Fitting a nanobody to an acidic face of Auxin response factor 5

A surface rich in carboxylates is comfortable in water, and a binder that covers it must compensate for the water it displaces. This site on the PB1 domain of Arabidopsis thaliana Auxin response factor 5 posed that problem, with aspartates and glutamates flanking a hydrophobic stretch of beta strand.

Target sequence: RTYTKVQKTGSVGRSIDVTSFKDYEELKSAIECMFGLEGLLTHPQSSGWKLVYVDYESDVLLVGDDPWEEFVGCVRCIRILSPTE

Starting nanobody: DVQLVESGGGLVQAGGSLRLSCAASGFSISDYFMYWGRQAPGKGREWVSGISRLGRRTYYASSVKGRFTISRDNAKNTLYLQMNNLKPEDTALYYCATAGIASRGAVLPADYWGQGTQVTVSS

Computed backbone of the complex, before any changes:
């Protein structure tokens, strides 16, 4: 079982099993709950918060753009970016 | 001193093919996710295709999937777009671009982009 690190500057990082979620809605809701950011990752245009991931080539990409199955296969870690980042 | 320069555009009949090149100078494309966008006259910019840093993952807008192939040669600092089975609706100014945070299917603010090369597909 492979766990994915979720990081936010200024917070203790978390580890999640991305394969335990069925879609981006579940993943984003879980991350929001873990970091006290309810509603902020589901409405990034209004909040300014971004959820990004780093793939195994070290590209930084927005979470949610890929088909779910492709994302699960290529995610190395997840980062939460505040509006000031 | 940073530049992206596109070339290979031109006039082609429907069903034809073109190969676009994007030569980078002043930075190494090997450090970036790269993409092609296009802009038709009087319309907004449309994301067309993207490619991961090492080229192992490629992405295409639904309108071009199966017809266009993105590739990169990091040693030559050059990005490519092979366009086959061209249609009149592919007529646009094509530009290459990069950004620190990559997106597929959306146009994000780019760190760098070129002036573009014109592709015109006649019926």
């Amino acid at each position: 079982r492979t766990y994915t690190k979720v990081q936010k500057t200024g917070s203790v990082g978390r580890s999640i099993d991305v394969t335990s979620f069925k879609d981006y809605e579940e993943l984003k809701s879980a991350i929001e709950c873990m970091f006290g950011l309810e509603g902020l990752l589901t409405h990034p245009q209004s909040s300014g918060w971004k959820l990004v991931y780093v793939d195994y080539e070290s590209d930084v990409l927005l979470v949610g753009d890929d088909p779910w199955e492709e994302f699960v296969g290529c995610v190395r870690c997840i980062r939460i970016l505040s509006p000031t980042e | 001193d940073v530049q992206l320069v596109e070339s290979g555009g031109g006039l082609v009949q429907a069903g034809g093919s073109l190969r676009l090149s994007c030569a980078a100078s002043g930075f190494s494309i090997s450090d970036y996710f790269m993409y092609w966008g296009r802009q038709a006259p009087g319309k907004g910019r449309e994301w067309v295709s993207g490619i991961s840093r090492l080229g192992r993952r490629t992405y295409y807008a639904s309108s071009v999937k199966g017809r266009f192939t993105i590739s990169r040669d990091n040693a030559k600092n050059t990005l490519y777009l092979q366009m086959n089975n061209l249609k009149p609706e592919d007529t646009a100014l094509y530009y290459c671009a990069t950004a620190g945070i990559a997106s597929r299917g959306a146009v994000l603010p780019a760190d760098y982009w070129g002036q573009g090369t014109q592709v015109t597909v006649s019926s």

Numbering runs sequentially along each chain, not by an antibody scheme, and residues belong to the nanobody unless marked as the target's. Every structure and every effect on binding here was computed by a predictive model, not measured.

Initially, CDR2 faced the acidic target residues D55, E57 and D59. CDR3 paired its backbone with the strand at target V60 and L62 and reached the loop at target D65 and D66. Each candidate was made from the best design so far, the parent, and compared with it.

Once S52N was made, the predicted interaction was undermined. The CDR2 serine had hydrogen bonded to target E57. Asparagine can form such bonds too, but the model could not place this candidate reliably, perhaps because the amide needed more room.

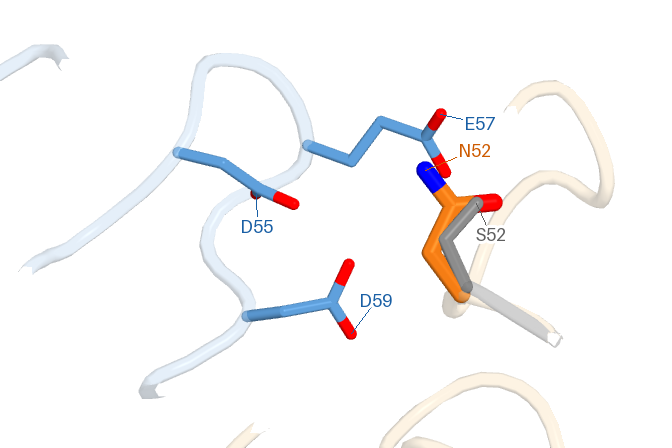
S52N overlaid on the parent's pose near target D55, E57 and D59, with the old side chain gray, the new one orange and target residues blue. Throughout, dashed lines are the polar contacts of just the one model drawn; only those that persist from model to model count as bonds in the text.

Between the parent and S52G, the better predicted binder was the mutant, which became the new parent. Glycine gave up the hydrogen bond and only grazed target E57 and D59. F33 lost contact with target L61, but R53 settled against target D59, and R56 and R57 against target Y56. Removing the side chain may have let the loop sit closer.

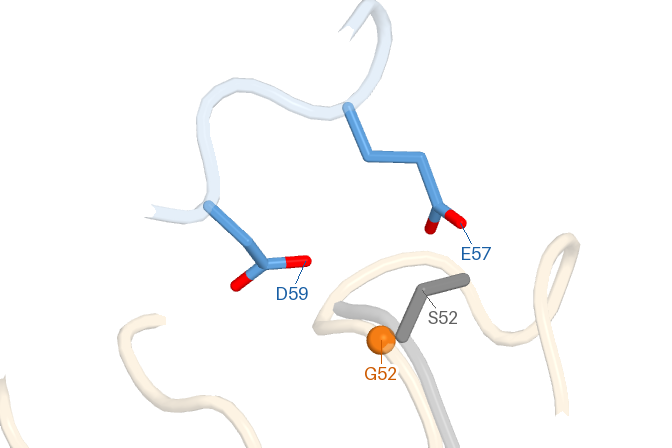
S52G beside target E57 and D59.

Modelled binding moved upward after R56L, and the mutation was kept. Like arginine, this CDR2 leucine lay against target Y56 and E57 and held a backbone hydrogen bond to the latter. The unchanged contacts left the gain unexplained, though a positive charge seemed unnecessary here.

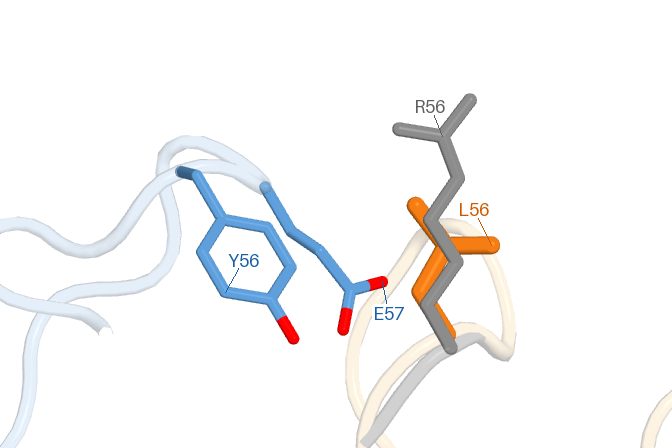
R56L beside target Y56 and E57.

With G52A, the predicted interaction was severely weakened. Glycine had sat lightly against target E57 and D59, and adding just a methyl group left no dependable bound arrangement. Either space was very tight or the loop needed a backbone shape that favors glycine.

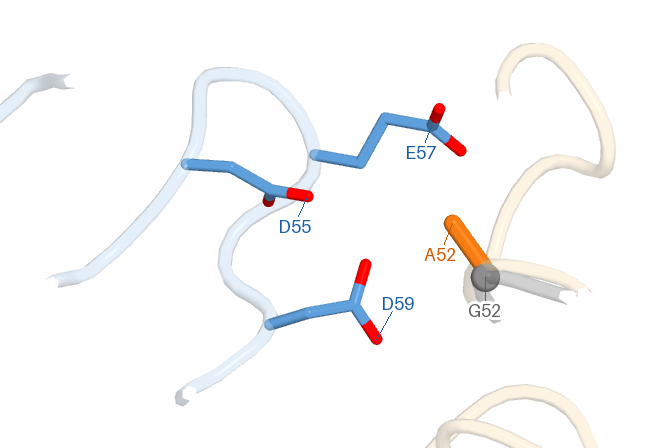
G52A near target D55, E57 and D59.

Set against F33V+L56A, the parent was by far the better predicted binder. F33 in CDR1 had rested on target D59, and L56 on target Y56 and E57. With both shortened, the model found no convincing complex, and neither mutation could be blamed alone.

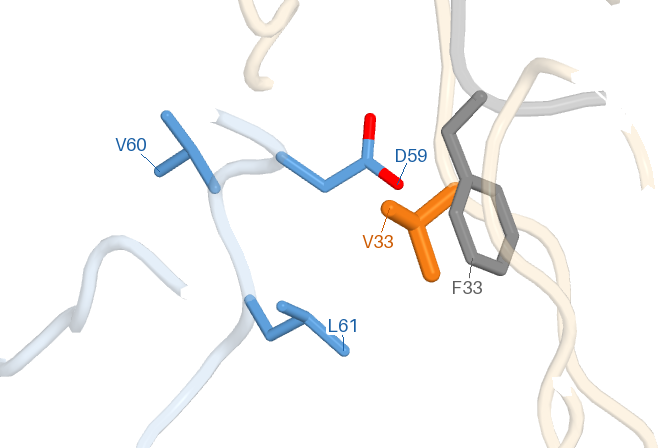
F33V near target D59, V60 and L61.

Computed binding fell sharply after G52E. Glycine's light contact gave way to an uncertain placement of the nanobody. Glutamate would bring both bulk and negative charge next to target E57 and D59.

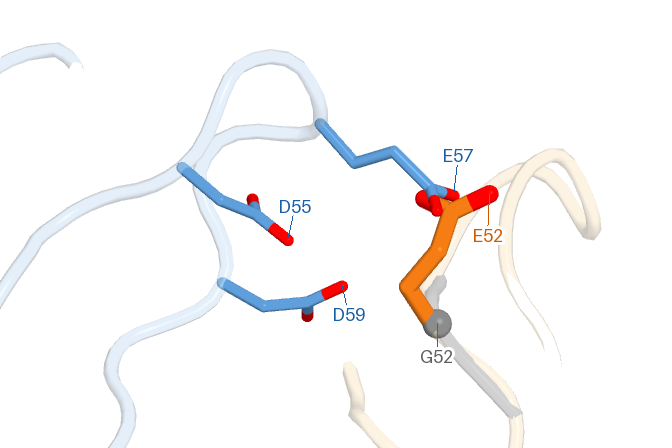
G52E overlaid on the parent's pose near target D55, E57 and D59.

Once G52N was made, the predicted interaction was badly undermined, and no trustworthy pose emerged. Asparagine is neutral, so charge repulsion alone could not explain the trouble with replacing glycine beside target E57 and D59.

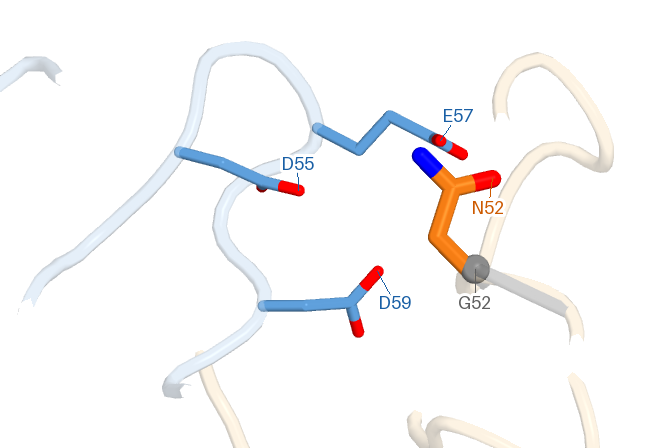
G52N overlaid on the parent's pose near target D55, E57 and D59.

Of the parent and F33G+R57Q, the model strongly preferred the parent. R57 in CDR2 had formed salt bridges with target D55, D66 and E70 and a hydrogen bond with target Y53. The candidate could not be positioned reliably. Losing that charge was a plausible cause, but the F33 ring against target D59 disappeared too.

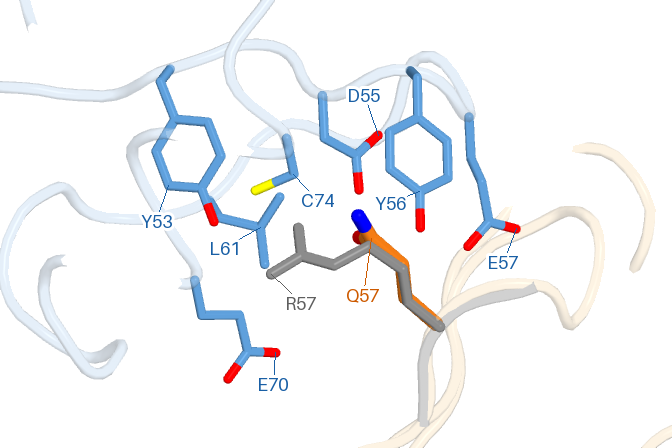
R57Q overlaid on the parent's pose amid target residues including Y53, D55 and E70.

Per the model, binding moved downward after R53G. This CDR2 arginine had made a salt bridge with target D59 and a hydrogen bond to the backbone of target S58. Glycine offered only backbone hydrogen bonds to target E57 and D59, apparently too little in exchange, and F33 also came away from target D59.

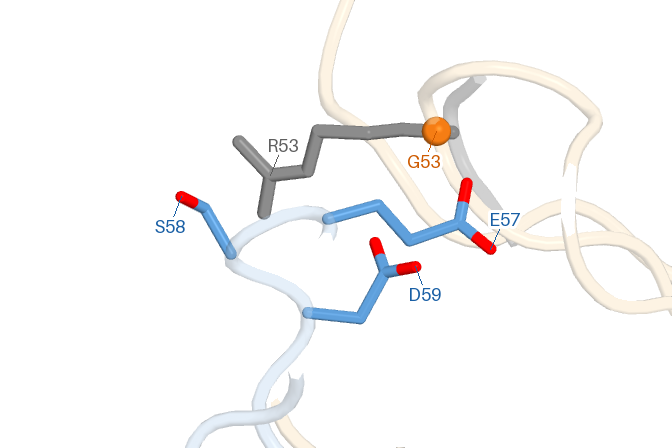
R53G beside target E57, S58 and D59.

With A102G+S103R in CDR3, the predicted interaction was roughly preserved, and the parent stayed. Glycine kept the backbone pairing with target V60 and L62 but lost contact with target L61, which F33 picked up. At 103, a hydrogen bond to target D65 became a salt bridge. Gains and losses may have cancelled.

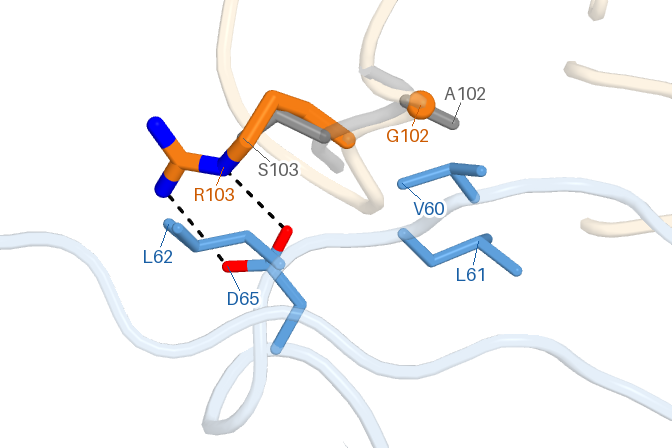
A102G+S103R along target V60, L61, L62 and D65.

Between the parent and Y32F, neither was predicted to bind better, so tyrosine stayed. Both CDR1 rings merely brushed target D59, suggesting that the hydroxyl had little to do at the interface.

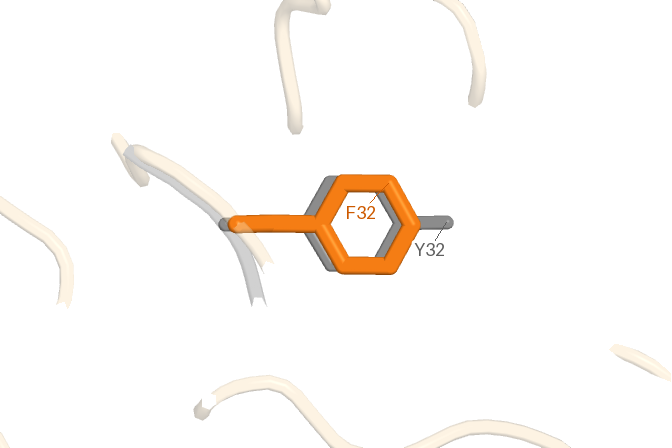
Y32F, with no target residue close enough to draw.

Modelled binding rose after F33Y+V107D, making this candidate the parent. The contacts did not explain why. Tyrosine touched target D59 less than phenylalanine had, and position 107 in CDR3 had no stable target contact before or after. S103 and R104 even lost hydrogen bonds to target D65, and R104 a salt bridge to target E70. Neither mutation could take sole credit.

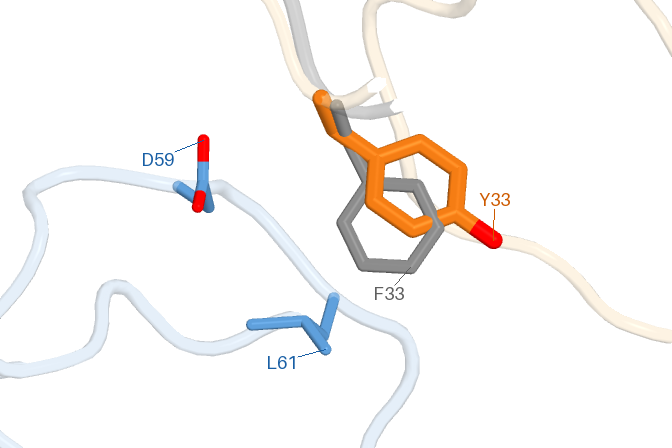
F33Y near target D59 and L61.

Once R53Y was made, the predicted interaction was greatly weakened, with no credible pose. Arginine had lain along target E57, S58 and D59, pairing its charge with the aspartate. A rigid, neutral ring probably could not reproduce that fit.

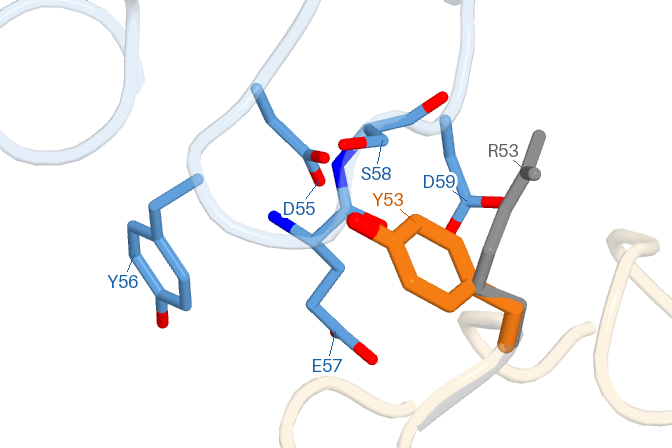
R53Y overlaid on the parent's pose beside target residues D55 through D59.

Of the parent and A102G alone, the better predicted binder was the parent. Glycine kept the backbone bond to target V60 and added one to target L62, but both this position and Y59 lost contact with target L61. Although Y33 reached that leucine, the methyl group seemed useful. The earlier tie had involved S103R and a different parent.

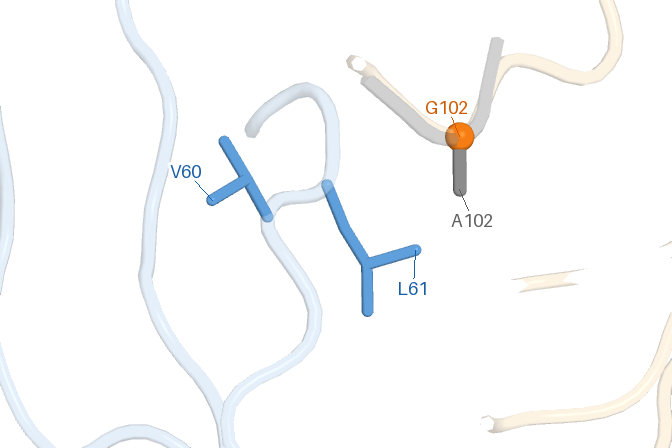
A102G beside target V60 and L61.

Computed binding dropped steeply after G52K. A positive charge might seem suited to target E57 and D59, which glycine had only skimmed, yet the model could not settle on a complex. Fit appeared to matter more than charge.

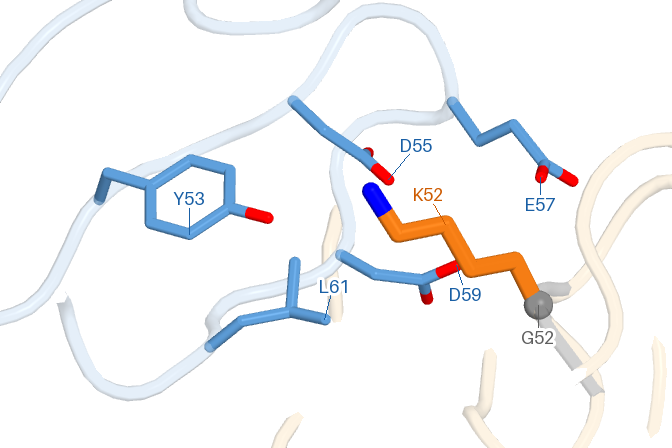
G52K overlaid on the parent's pose near target Y53, D55, E57, D59 and L61.

With R53Q+A102L, the predicted interaction was heavily undermined. Glutamine still hydrogen bonded to target S58 and D59 but could not form the salt bridge. Leucine kept alanine's contacts with target V60 and L61, while I101 lost its hold on target L61. Lost charge, crowding or both could have been responsible.

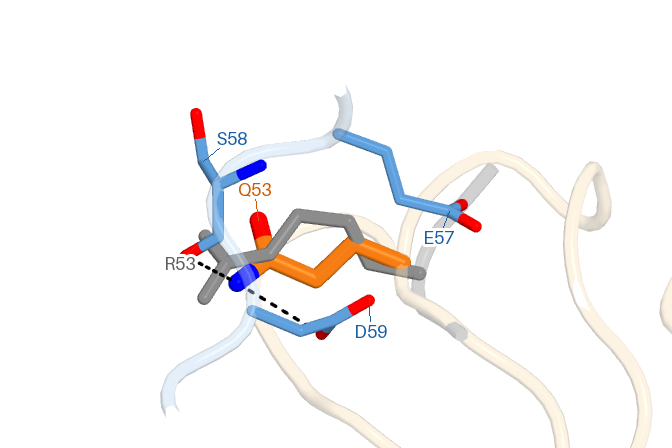
R53Q beside target E57, S58 and D59.

Compared with Y33F+G52S, which restored two starting residues, the parent was much the better predicted binder. Phenylalanine met target L61 and serine regained its hydrogen bond to target E57. However, R53 lost its close packing with target E57 and D59, and L56 its backbone bond to target E57. This fitted a crowded position 52, though the pair did not isolate it.

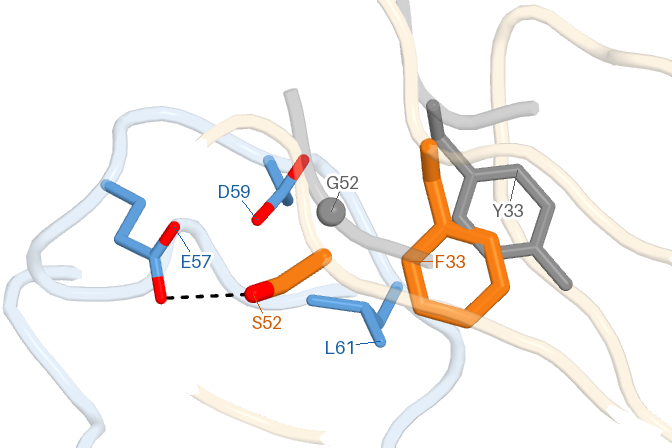
Y33F+G52S near target E57, D59 and L61.

Per the model, binding stayed about level after L56I, and leucine was retained. Isoleucine made the same contacts with target Y56 and E57, while R57 gained packing against target E57. Either branched hydrophobic side chain seemed adequate.

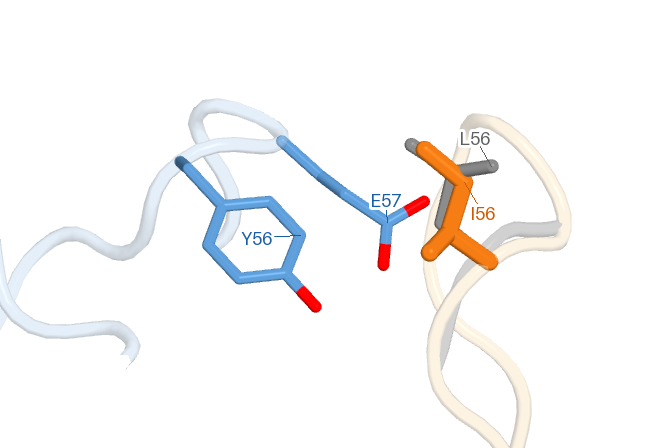
L56I beside target Y56 and E57.

Once G52I+L54K was made in CDR2, the predicted interaction was far weaker. Isoleucine pressed against target D59, and lysine replaced leucine's packing and backbone bond to target E57 with a salt bridge. Meanwhile G55 lost its backbone bond to target E57, and L56 left target Y56. Either mutation may have unseated the loop.

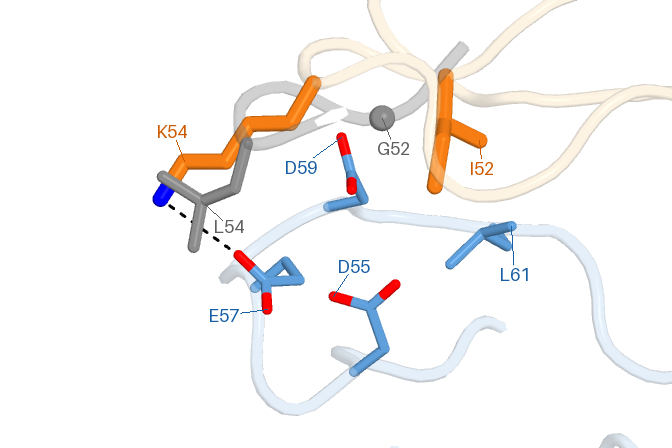
G52I+L54K near target D55, E57, D59 and L61.

The best design overall carried F33Y+S52G+R56L+V107D. It had a confidently modelled interface and was predicted to bind far better than the starting nanobody.

Final sequence: DVQLVESGGGLVQAGGSLRLSCAASGFSISDYYMYWGRQAPGKGREWVSGIGRLGLRTYYASSVKGRFTISRDNAKNTLYLQMNNLKPEDTALYYCATAGIASRGADLPADYWGQGTQVTVSS

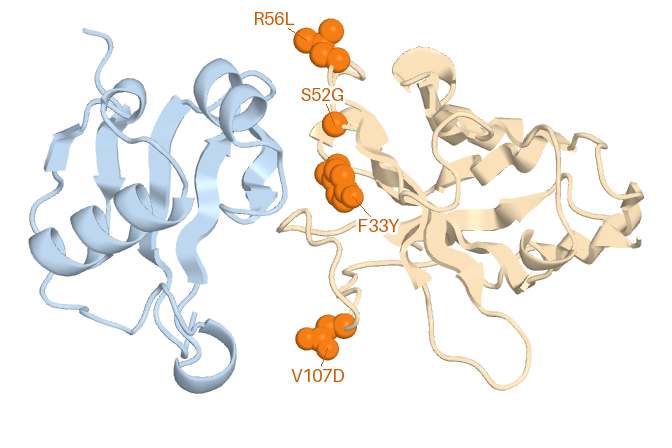
The final complex, with the target pale blue, the nanobody pale orange and side chains that differ from the start as orange spheres.

For this target, the predictions favor a CDR2 that fits closely around target E57, offering it backbone hydrogen bonds from positions 54 through 57. They favor glycine at 52, arginine at 53 for target D59, and leucine or isoleucine at 56 against target Y56. Arginine at 57 looks worth keeping for target D55, D66 and E70, although it was only changed as part of a pair.

Along the strand, they favor I101 covering target V52, L61 and L62, alanine at 102 pairing with the backbone of target V60, and R104 reaching target D66, though the roles of 101 and 104 rest on modelled contacts alone. Y33 and D107 are supported only together. The changes to avoid are adding any side chain at 52, replacing the arginine at 53, and introducing positive charge simply because the surface is acidic.